# Building a Minibinder Interface on an Aspartyl/Asparaginyl/Proline Hydroxylase Domain-Containing Protein

The binder covers a patch of the target made from three elements: an exposed strand, a helix, and the loop that leads into that helix. The strand offers backbone groups for pairing, while the helix and loop add greasy side chains with a few charges among them. The target is the aspartyl/asparaginyl/proline hydroxylase domain-containing protein from Boreoeutheria, and the binder is a 73-residue minibinder with three strands followed by helices. No binding effect described here has been measured; each one, like each structure, is a computational prediction.

Target sequence: MSRRLRAYARRYSWAGMGRVRRAAQGAPSSGGGPGVLGIQRPGLLFLPDLPSSPFVPREAQRHDVELLESSFPAILRDFGAVSWDFSGTTPLPRGWSPPLAPGCYQLLLYQAGRCQPSNCRRCPGAYRALRGLRSFMSANTFGNAGFSVLLPGARLDGRCGPTNARVRCHLGSPEDGPRVVFIVDLWHPNVAGAERQALDFVFAPDP

Starting binder sequence: EDRVVRIEARPDPDGYVWLNSLQRLRGPEPVYLENSVRPPAEVARAYLELIRREGPRSPAEYNALFERALAAQ

In the starting model, the binder's third strand lies at the center. Its Tyr32 and Glu34 pair through their backbones with the target's His170 and Arg168, and Leu33 sits among the target's Val56, Gln61, Val65, Val167 and Cys169. Asn35 reaches the backbone of the target's Pro51 and Ser53. From the binder's second helix, Tyr62 and Phe66 rest against the target's Phe55 and Pro54. On the first strand, Arg10 forms a salt bridge with the target's Asp157.

Each step below tests one or more mutations in the working design, meaning the best design so far.

## Step 1: Leu33 to Pro and Asn35 to Ser

Leu33 to Pro with Asn35 to Ser, when placed in the working design, is predicted to shift binding to the target unfavorably, by a large margin. Before the change, Leu33 fills the greasy pocket and pairs with the backbone of the target's Val56, while Asn35 bonds to the loop at Pro51 and Ser53. Afterward the model finds no reliable placement for the binder. A likely reason is that proline has no backbone N–H to offer a pairing strand. The working design is unchanged.

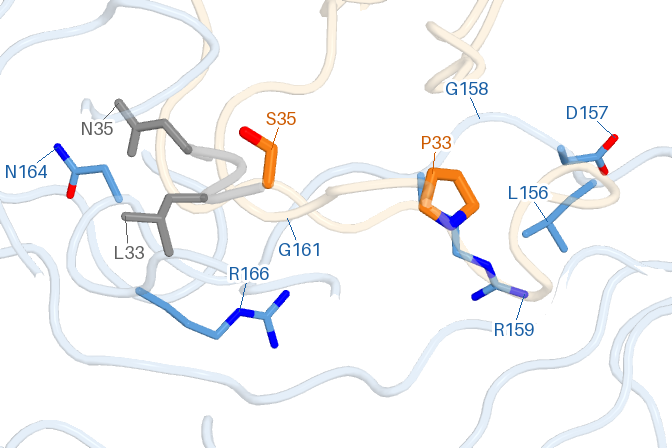
Leu33 to Pro and Asn35 to Ser, with the old side chains in gray, the new ones in orange and target residues including Asp157, Arg159 and Arg166 in blue, the variant being laid onto the earlier design's pose. Dashes in these pictures mark polar contacts in a single prediction; the text follows the consensus of the predictions, so the two can differ.

## Step 2: Arg10 to Glu and Ser21 to Val

Entry note: the Arg10 to Glu, Ser21 to Val variant is predicted to bind the target more tightly than the working design. Arg10 gives up its salt bridge with the target's Asp157, and Glu10 finds no lasting partner. On the second strand, Ser21 had no steady contact, and Val21 only grazes the target's Phe55. The binder's Arg38 now rests against the target's Phe46. These contacts do not explain the gain, since the clearest change is a lost salt bridge. Both mutations carry forward into the working design.

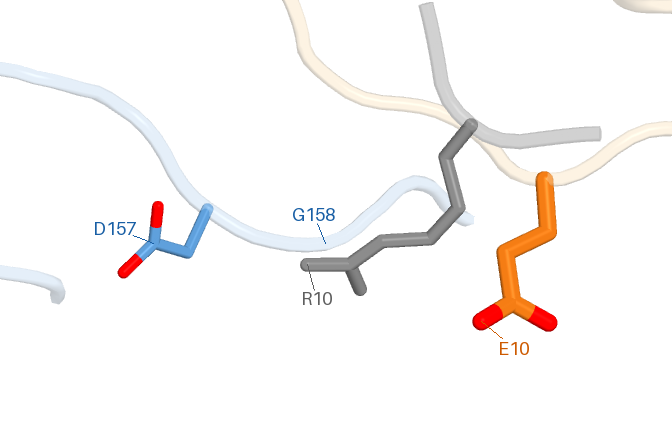
Arg10 to Glu, shown with the target's Asp157 and Gly158.

## Step 3: Pro30 to Ile, Tyr32 to Leu and Leu33 to Pro

The Pro30 to Ile, Tyr32 to Leu, Leu33 to Pro variant has been compared with the working design, and its predicted binding is judged far worse. All three residues lie where the binder's third strand begins. Pro30 pairs with the target's Gly172 and touches Glu69; Tyr32 pairs with His170 and lies against Phe55; Leu33 fills the pocket. With all three replaced, no dependable pose emerges. Proline at 33 again probably disrupts strand pairing, though the other two changes may contribute. The working design stays as it was.

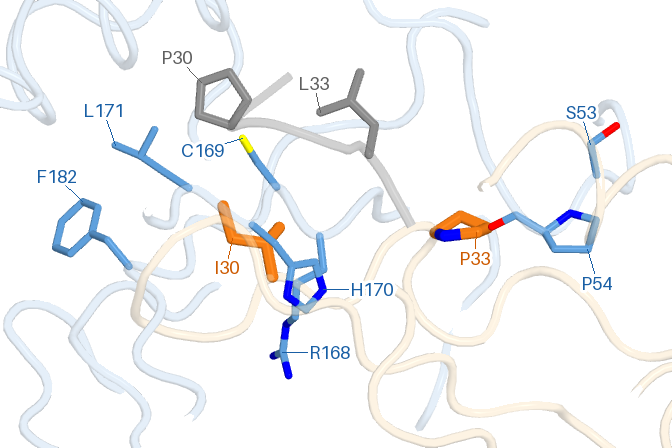
Leu33 to Pro and Pro30 to Ile near target residues including Pro54, Cys169 and Leu171, with the variant laid onto the earlier design's pose.

## Step 4: Glu29 to Gln and Phe66 to Ser

Binding verdict, Glu29 to Gln and Phe66 to Ser in the binder: predicted to have worsened. Glu29 sits in the loop before the third strand, against the target's Arg58; Gln29 moves to the target's Pro174 instead. Ser66 still meets the target's Pro54, as Phe66 did, but with a much smaller, polar side chain that probably buries less greasy surface. The whole pose shifts, and Pro30 loses its backbone bond with the target's Gly172. The two mutations cannot be separated here, and neither is kept.

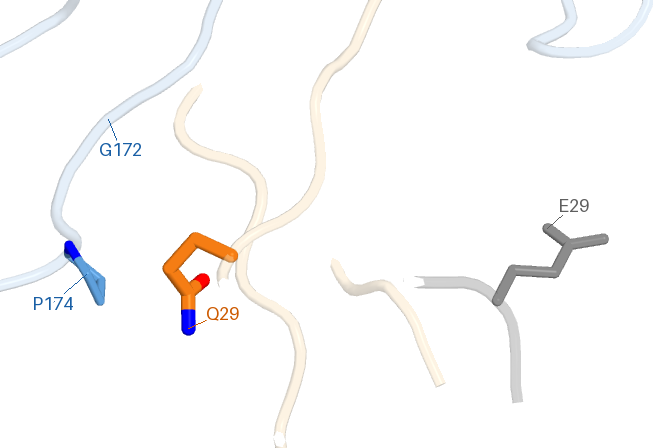
Glu29 to Gln beside the target's Gly172 and Pro174, with the old binder laid onto the new pose.

## Step 5: Asp12 to Tyr and Arg24 to Met

Asp12 to Tyr with Arg24 to Met, when placed in the working design, is predicted to shift binding unfavorably, and strongly so. Asp12, on the first strand, makes only slight contact with the target's Arg41. Arg24, on the second, lies along the target's Arg179. Neither looks like a major anchor, yet the model can no longer place the variant with confidence. The earlier contacts do not explain so large a loss. The working design continues without these mutations.

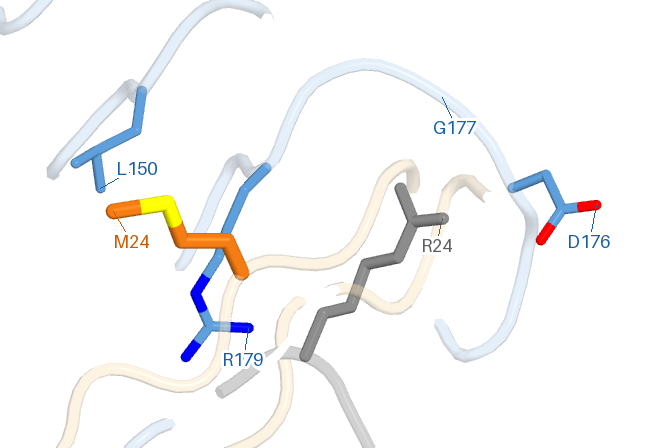
Arg24 to Met near the target's Leu150, Asp176, Gly177 and Arg179, with the variant laid onto the earlier design's pose.

## Step 6: Leu33 to Ile, Glu34 to Asp and Phe66 to Tyr

Entry note: the Leu33 to Ile, Glu34 to Asp, Phe66 to Tyr variant is predicted to bind the target far less tightly than the working design. Here a pose survives, but it has moved. Ile33 now pairs with the target's Arg168, formerly Glu34's partner, and Asp34 pairs with Pro54, formerly Asn35's. Ile33 leaves the pocket for Phe55 and His170, while Tyr66 still touches Pro54. The swapped partners suggest that the strand has slipped by one residue, though which mutation causes this is unknown. None is carried forward.

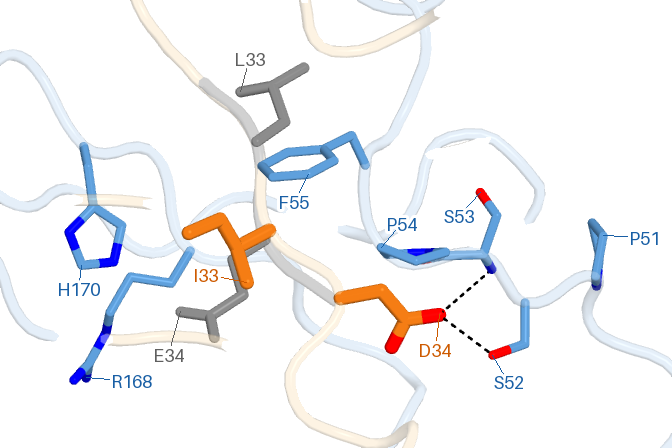
Leu33 to Ile and Glu34 to Asp, with target residues including Ser52, Pro54, Phe55, Arg168 and His170.

## Step 7: Glu34 to Asp and Phe66 to Glu

The Glu34 to Asp, Phe66 to Glu variant has been compared with the working design, and its predicted binding is judged far worse. Glu34 combines backbone pairing to the target's Arg168 with a side-chain hydrogen bond to His170 and contact with Phe55. Phe66 covers Pro54. After the change, the model offers no trustworthy arrangement. Placing a charge where an aromatic ring met proline is a plausible cause, but the shorter Asp34 may matter too. The working design remains in place.

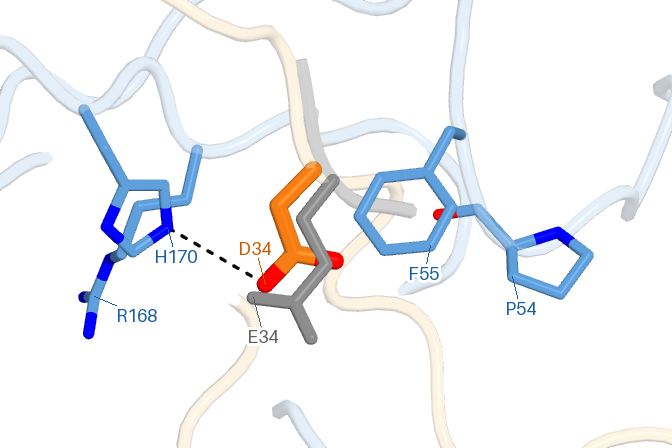
Glu34 to Asp, shown with the target's Pro54, Phe55, Arg168 and His170.

## Step 8: Asn35 to Asp, Arg38 to Pro and Phe66 to Asn

Binding verdict, Asn35 to Asp, Arg38 to Pro and Phe66 to Asn in the binder: predicted to be much worse. Asn35's side chain bonds to the backbone of the target's Ser53, and its own backbone pairs with Pro54. Arg38, in the loop after the third strand, lies against Phe46, and Phe66 against Pro54. The altered binder has no reliable modelled pose, so its new contacts cannot be read. Polar Asn66 probably suits Pro54 less well than Phe66, but three changes together hide their separate effects. All three are dropped.

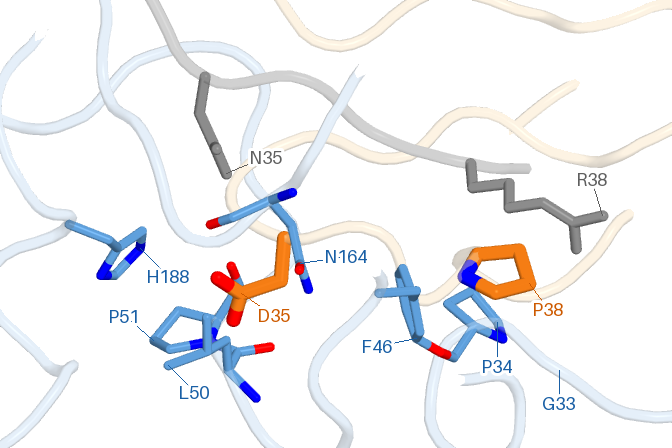
Asn35 to Asp and Arg38 to Pro near target residues including Phe46, Pro51 and His188, with the variant laid onto the earlier design's pose.

## Step 9: Arg3 to Ala, Tyr16 to Ala and Val21 to Ala

Arg3 to Ala, Tyr16 to Ala and Val21 to Ala, when placed together in the working design, are predicted to shift binding unfavorably by a large margin. The original contacts are light: Arg3 skims the target's Gly153 and Ala154, Tyr16 its Gly33 and Pro34, and Val21 its Phe55. Ala3 still brushes the region from Leu150 to Gly153, while Ala16 and Ala21 have no steady contact. Losing three larger side chains may cost some surface, but these touches seem too faint to explain the size of the drop. The working design does not change.

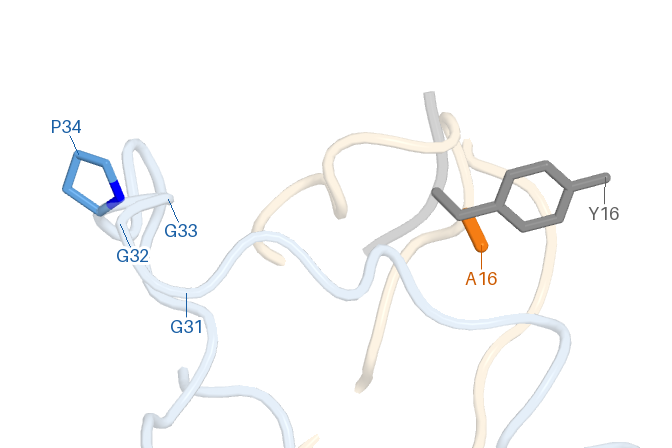
Tyr16 to Ala beside the target's Gly31, Gly32, Gly33 and Pro34.

## Step 10: Glu29 to Gly and Tyr32 to Phe

Entry note: the Glu29 to Gly, Tyr32 to Phe variant is predicted to bind the target less tightly than the working design. Phe32 keeps everything Tyr32 had: contact with the target's Phe55 and His170, and the backbone bond to His170. Gly29, however, loses Glu29's contact with Arg58 and merely skims Glu69 and Leu171. Pro30's bond to Gly172 also disappears, despite new contacts from Trp18, Asn20 and Pro28. The loss of the side chain at 29 is the likelier culprit, though the pair was tested together. Neither mutation is kept.

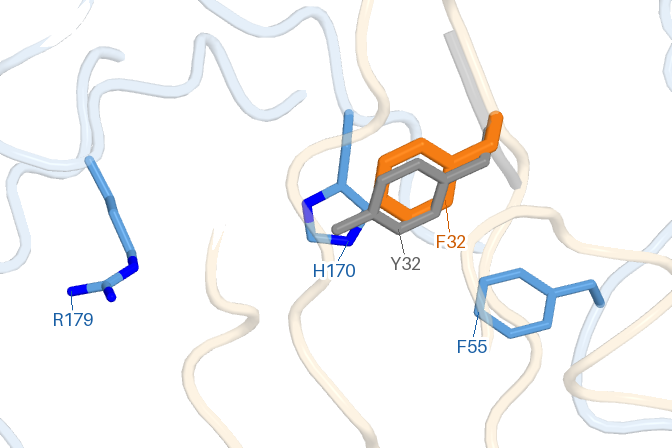
Tyr32 to Phe, shown with the target's Phe55, His170 and Arg179.

## Step 11: Glu10 to Arg, Tyr16 to His and Leu33 to Met

The Glu10 to Arg, Tyr16 to His, Leu33 to Met variant has been compared with the working design, and its predicted binding is judged far better. Arg10 and His16 make no steady contact. Met33 still touches the target's Gln61, Val167 and Cys169, but gives up Val56, Val65 and the backbone bond to Val56. The pose shifts, bringing Arg3 into a salt bridge with the target's Glu175, Val4 against Phe55, and Val5 against Glu175. Flexible, nonpolar methionine may suit the greasy pocket, but no mutation is isolated. All three join the working design, which has arginine at position 10 once more.

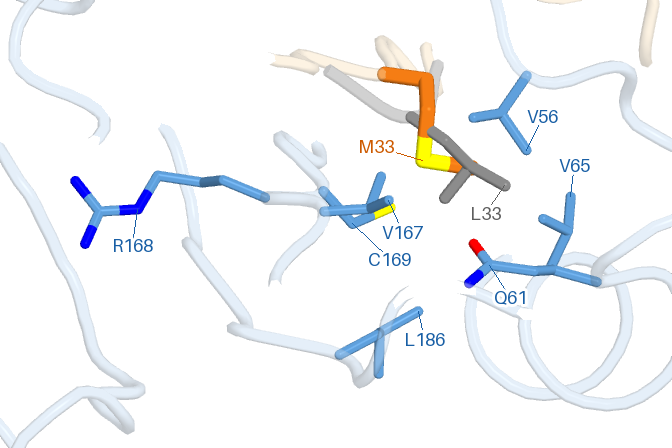
Leu33 to Met among target residues including Val56, Gln61, Val65, Val167 and Cys169.

## Step 12: Val21 to Ser, Glu29 to Gln and Tyr32 to Phe

Binding verdict, Val21 to Ser, Glu29 to Gln and Tyr32 to Phe in the binder: predicted to hold about steady. Ser21 stays against the target's Pro54 and Phe55 and adds a side-chain bond to Pro54's backbone. Gln29 remains beside Glu69 and Phe72, just as Glu29 was. Phe32 loses Tyr32's hydrogen bond to Glu175 but keeps its backbone bond to His170 and its contact with Pro174 and Glu175. The retained aromatic surface may offset the missing hydroxyl. The working design is kept as it stands.

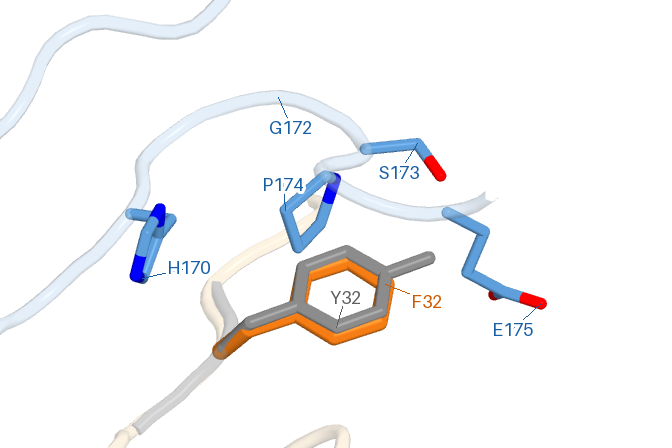
Tyr32 to Phe, shown with the target's His170, Gly172, Ser173, Pro174 and Glu175.

## Step 13: Val5 to Ile, Leu25 to Ile and Arg38 to Met

Val5 to Ile, Leu25 to Ile and Arg38 to Met, when placed in the working design, are predicted to shift binding unfavorably, again by a large margin. Ile5 leaves the target's Glu175 and only skims Arg179. Ile25 trades Arg58 and Val65 for Phe55, and Met38 loses Arg38's contact with Phe46. The pose moves, breaking Arg3's salt bridge with Glu175 and pulling Val4 and Ile7 off Phe55. These small changes in side-chain shape may disturb the fit, but the responsible one cannot be identified. The working design is retained.

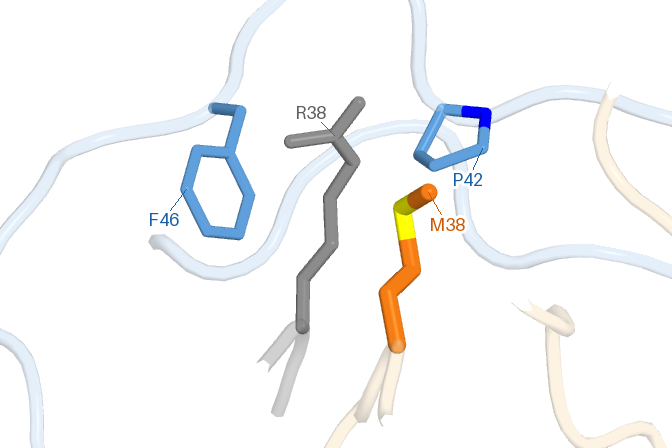
Arg38 to Met near the target's Pro42 and Phe46.

## Step 14: Arg3 to Lys, Glu29 to Lys and Tyr47 to Trp

Entry note: the Arg3 to Lys, Glu29 to Lys, Tyr47 to Trp variant is predicted to bind the target about as tightly as the working design. Lys3 keeps the positive charge but not the salt bridge with the target's Glu175. Lys29 stays beside Glu69 and Phe72, and its charge, opposite to that of Glu69, may help balance the loss. On the first helix, Trp47 holds Tyr47's contact with Pro54 and adds Phe55. With no predicted gain, the working design is not replaced.

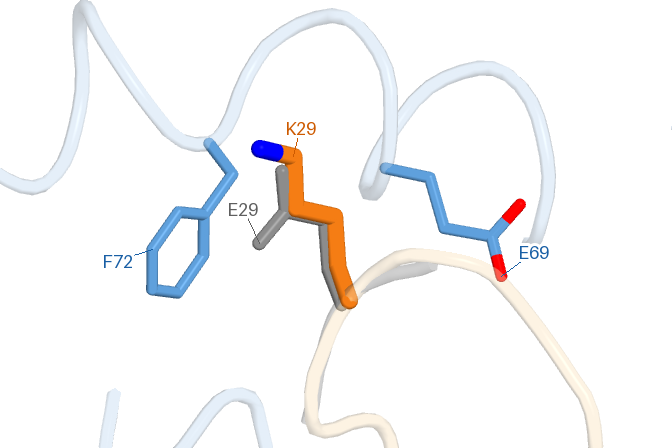
Glu29 to Lys beside the target's Glu69 and Phe72.

## Step 15: Val5 to Ser, Tyr32 to Ile and Tyr62 to Trp

The Val5 to Ser, Tyr32 to Ile, Tyr62 to Trp variant has been compared with the working design, and its predicted binding is judged far worse. Ser5 loses contact with the target's Glu175. Ile32 keeps the backbone bond to His170 but gives up Pro174, Glu175 and the hydrogen bond to Glu175. Trp62 still covers Phe55. Arg3's salt bridge and Gln23's bond to the backbone of Val56 vanish too. Losing the aromatic ring at 32 is one plausible cause, as Phe32 kept those neighbors in step 12. The mutations are set aside.

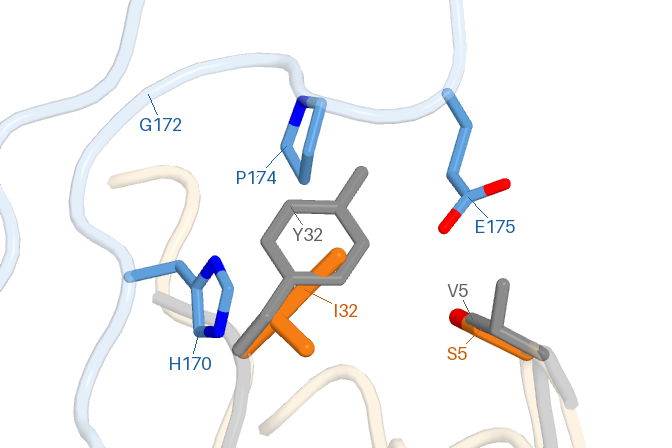
Tyr32 to Ile and Val5 to Ser, with the target's His170, Gly172, Pro174 and Glu175.

## The overall best design

The best design is the one formed in step 11. It differs from the start by Tyr16 to His, Ser21 to Val and Leu33 to Met, and is predicted to bind far better.

Final binder sequence: EDRVVRIEARPDPDGHVWLNVLQRLRGPEPVYMENSVRPPAEVARAYLELIRREGPRSPAEYNALFERALAAQ

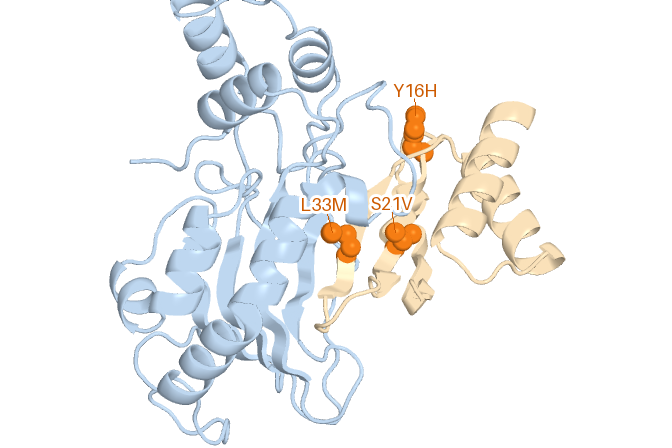
The whole final complex, with the target in pale blue, the binder in pale orange and the side chains that differ from the start as orange spheres.

## What this target wants from a binder

The predictions favor a third strand that pairs cleanly with the target's Arg168, His170 and Gly172. Position 33 calls for a flexible, nonpolar side chain: leucine works and methionine appears in the best design, whereas both sets with proline and the one with isoleucine fare far worse. At 32, an aromatic residue looks safest, since phenylalanine is tolerated in one background while the sets with leucine or isoleucine fall sharply. Glu34 and Asn35 are best left alone, as every set that alters them does much worse.

Around the target's Pro54 and Phe55, the predictions favor greasy and aromatic side chains. Phe66 deserves particular caution: serine, tyrosine, glutamate and asparagine all appear in weakened variants, though never alone. Tryptophan at 47 seems acceptable. Position 21 accepts valine or serine in the final pose.

The edges are more forgiving, but not free. Position 29 tolerates glutamate, glutamine or lysine in the final pose, while glycine accompanies a loss in the earlier one. Lysine can stand in for Arg3, so its salt bridge appears dispensable. Changes at Val5 and Arg38 occur only in much weaker sets, so they are best avoided until tested singly.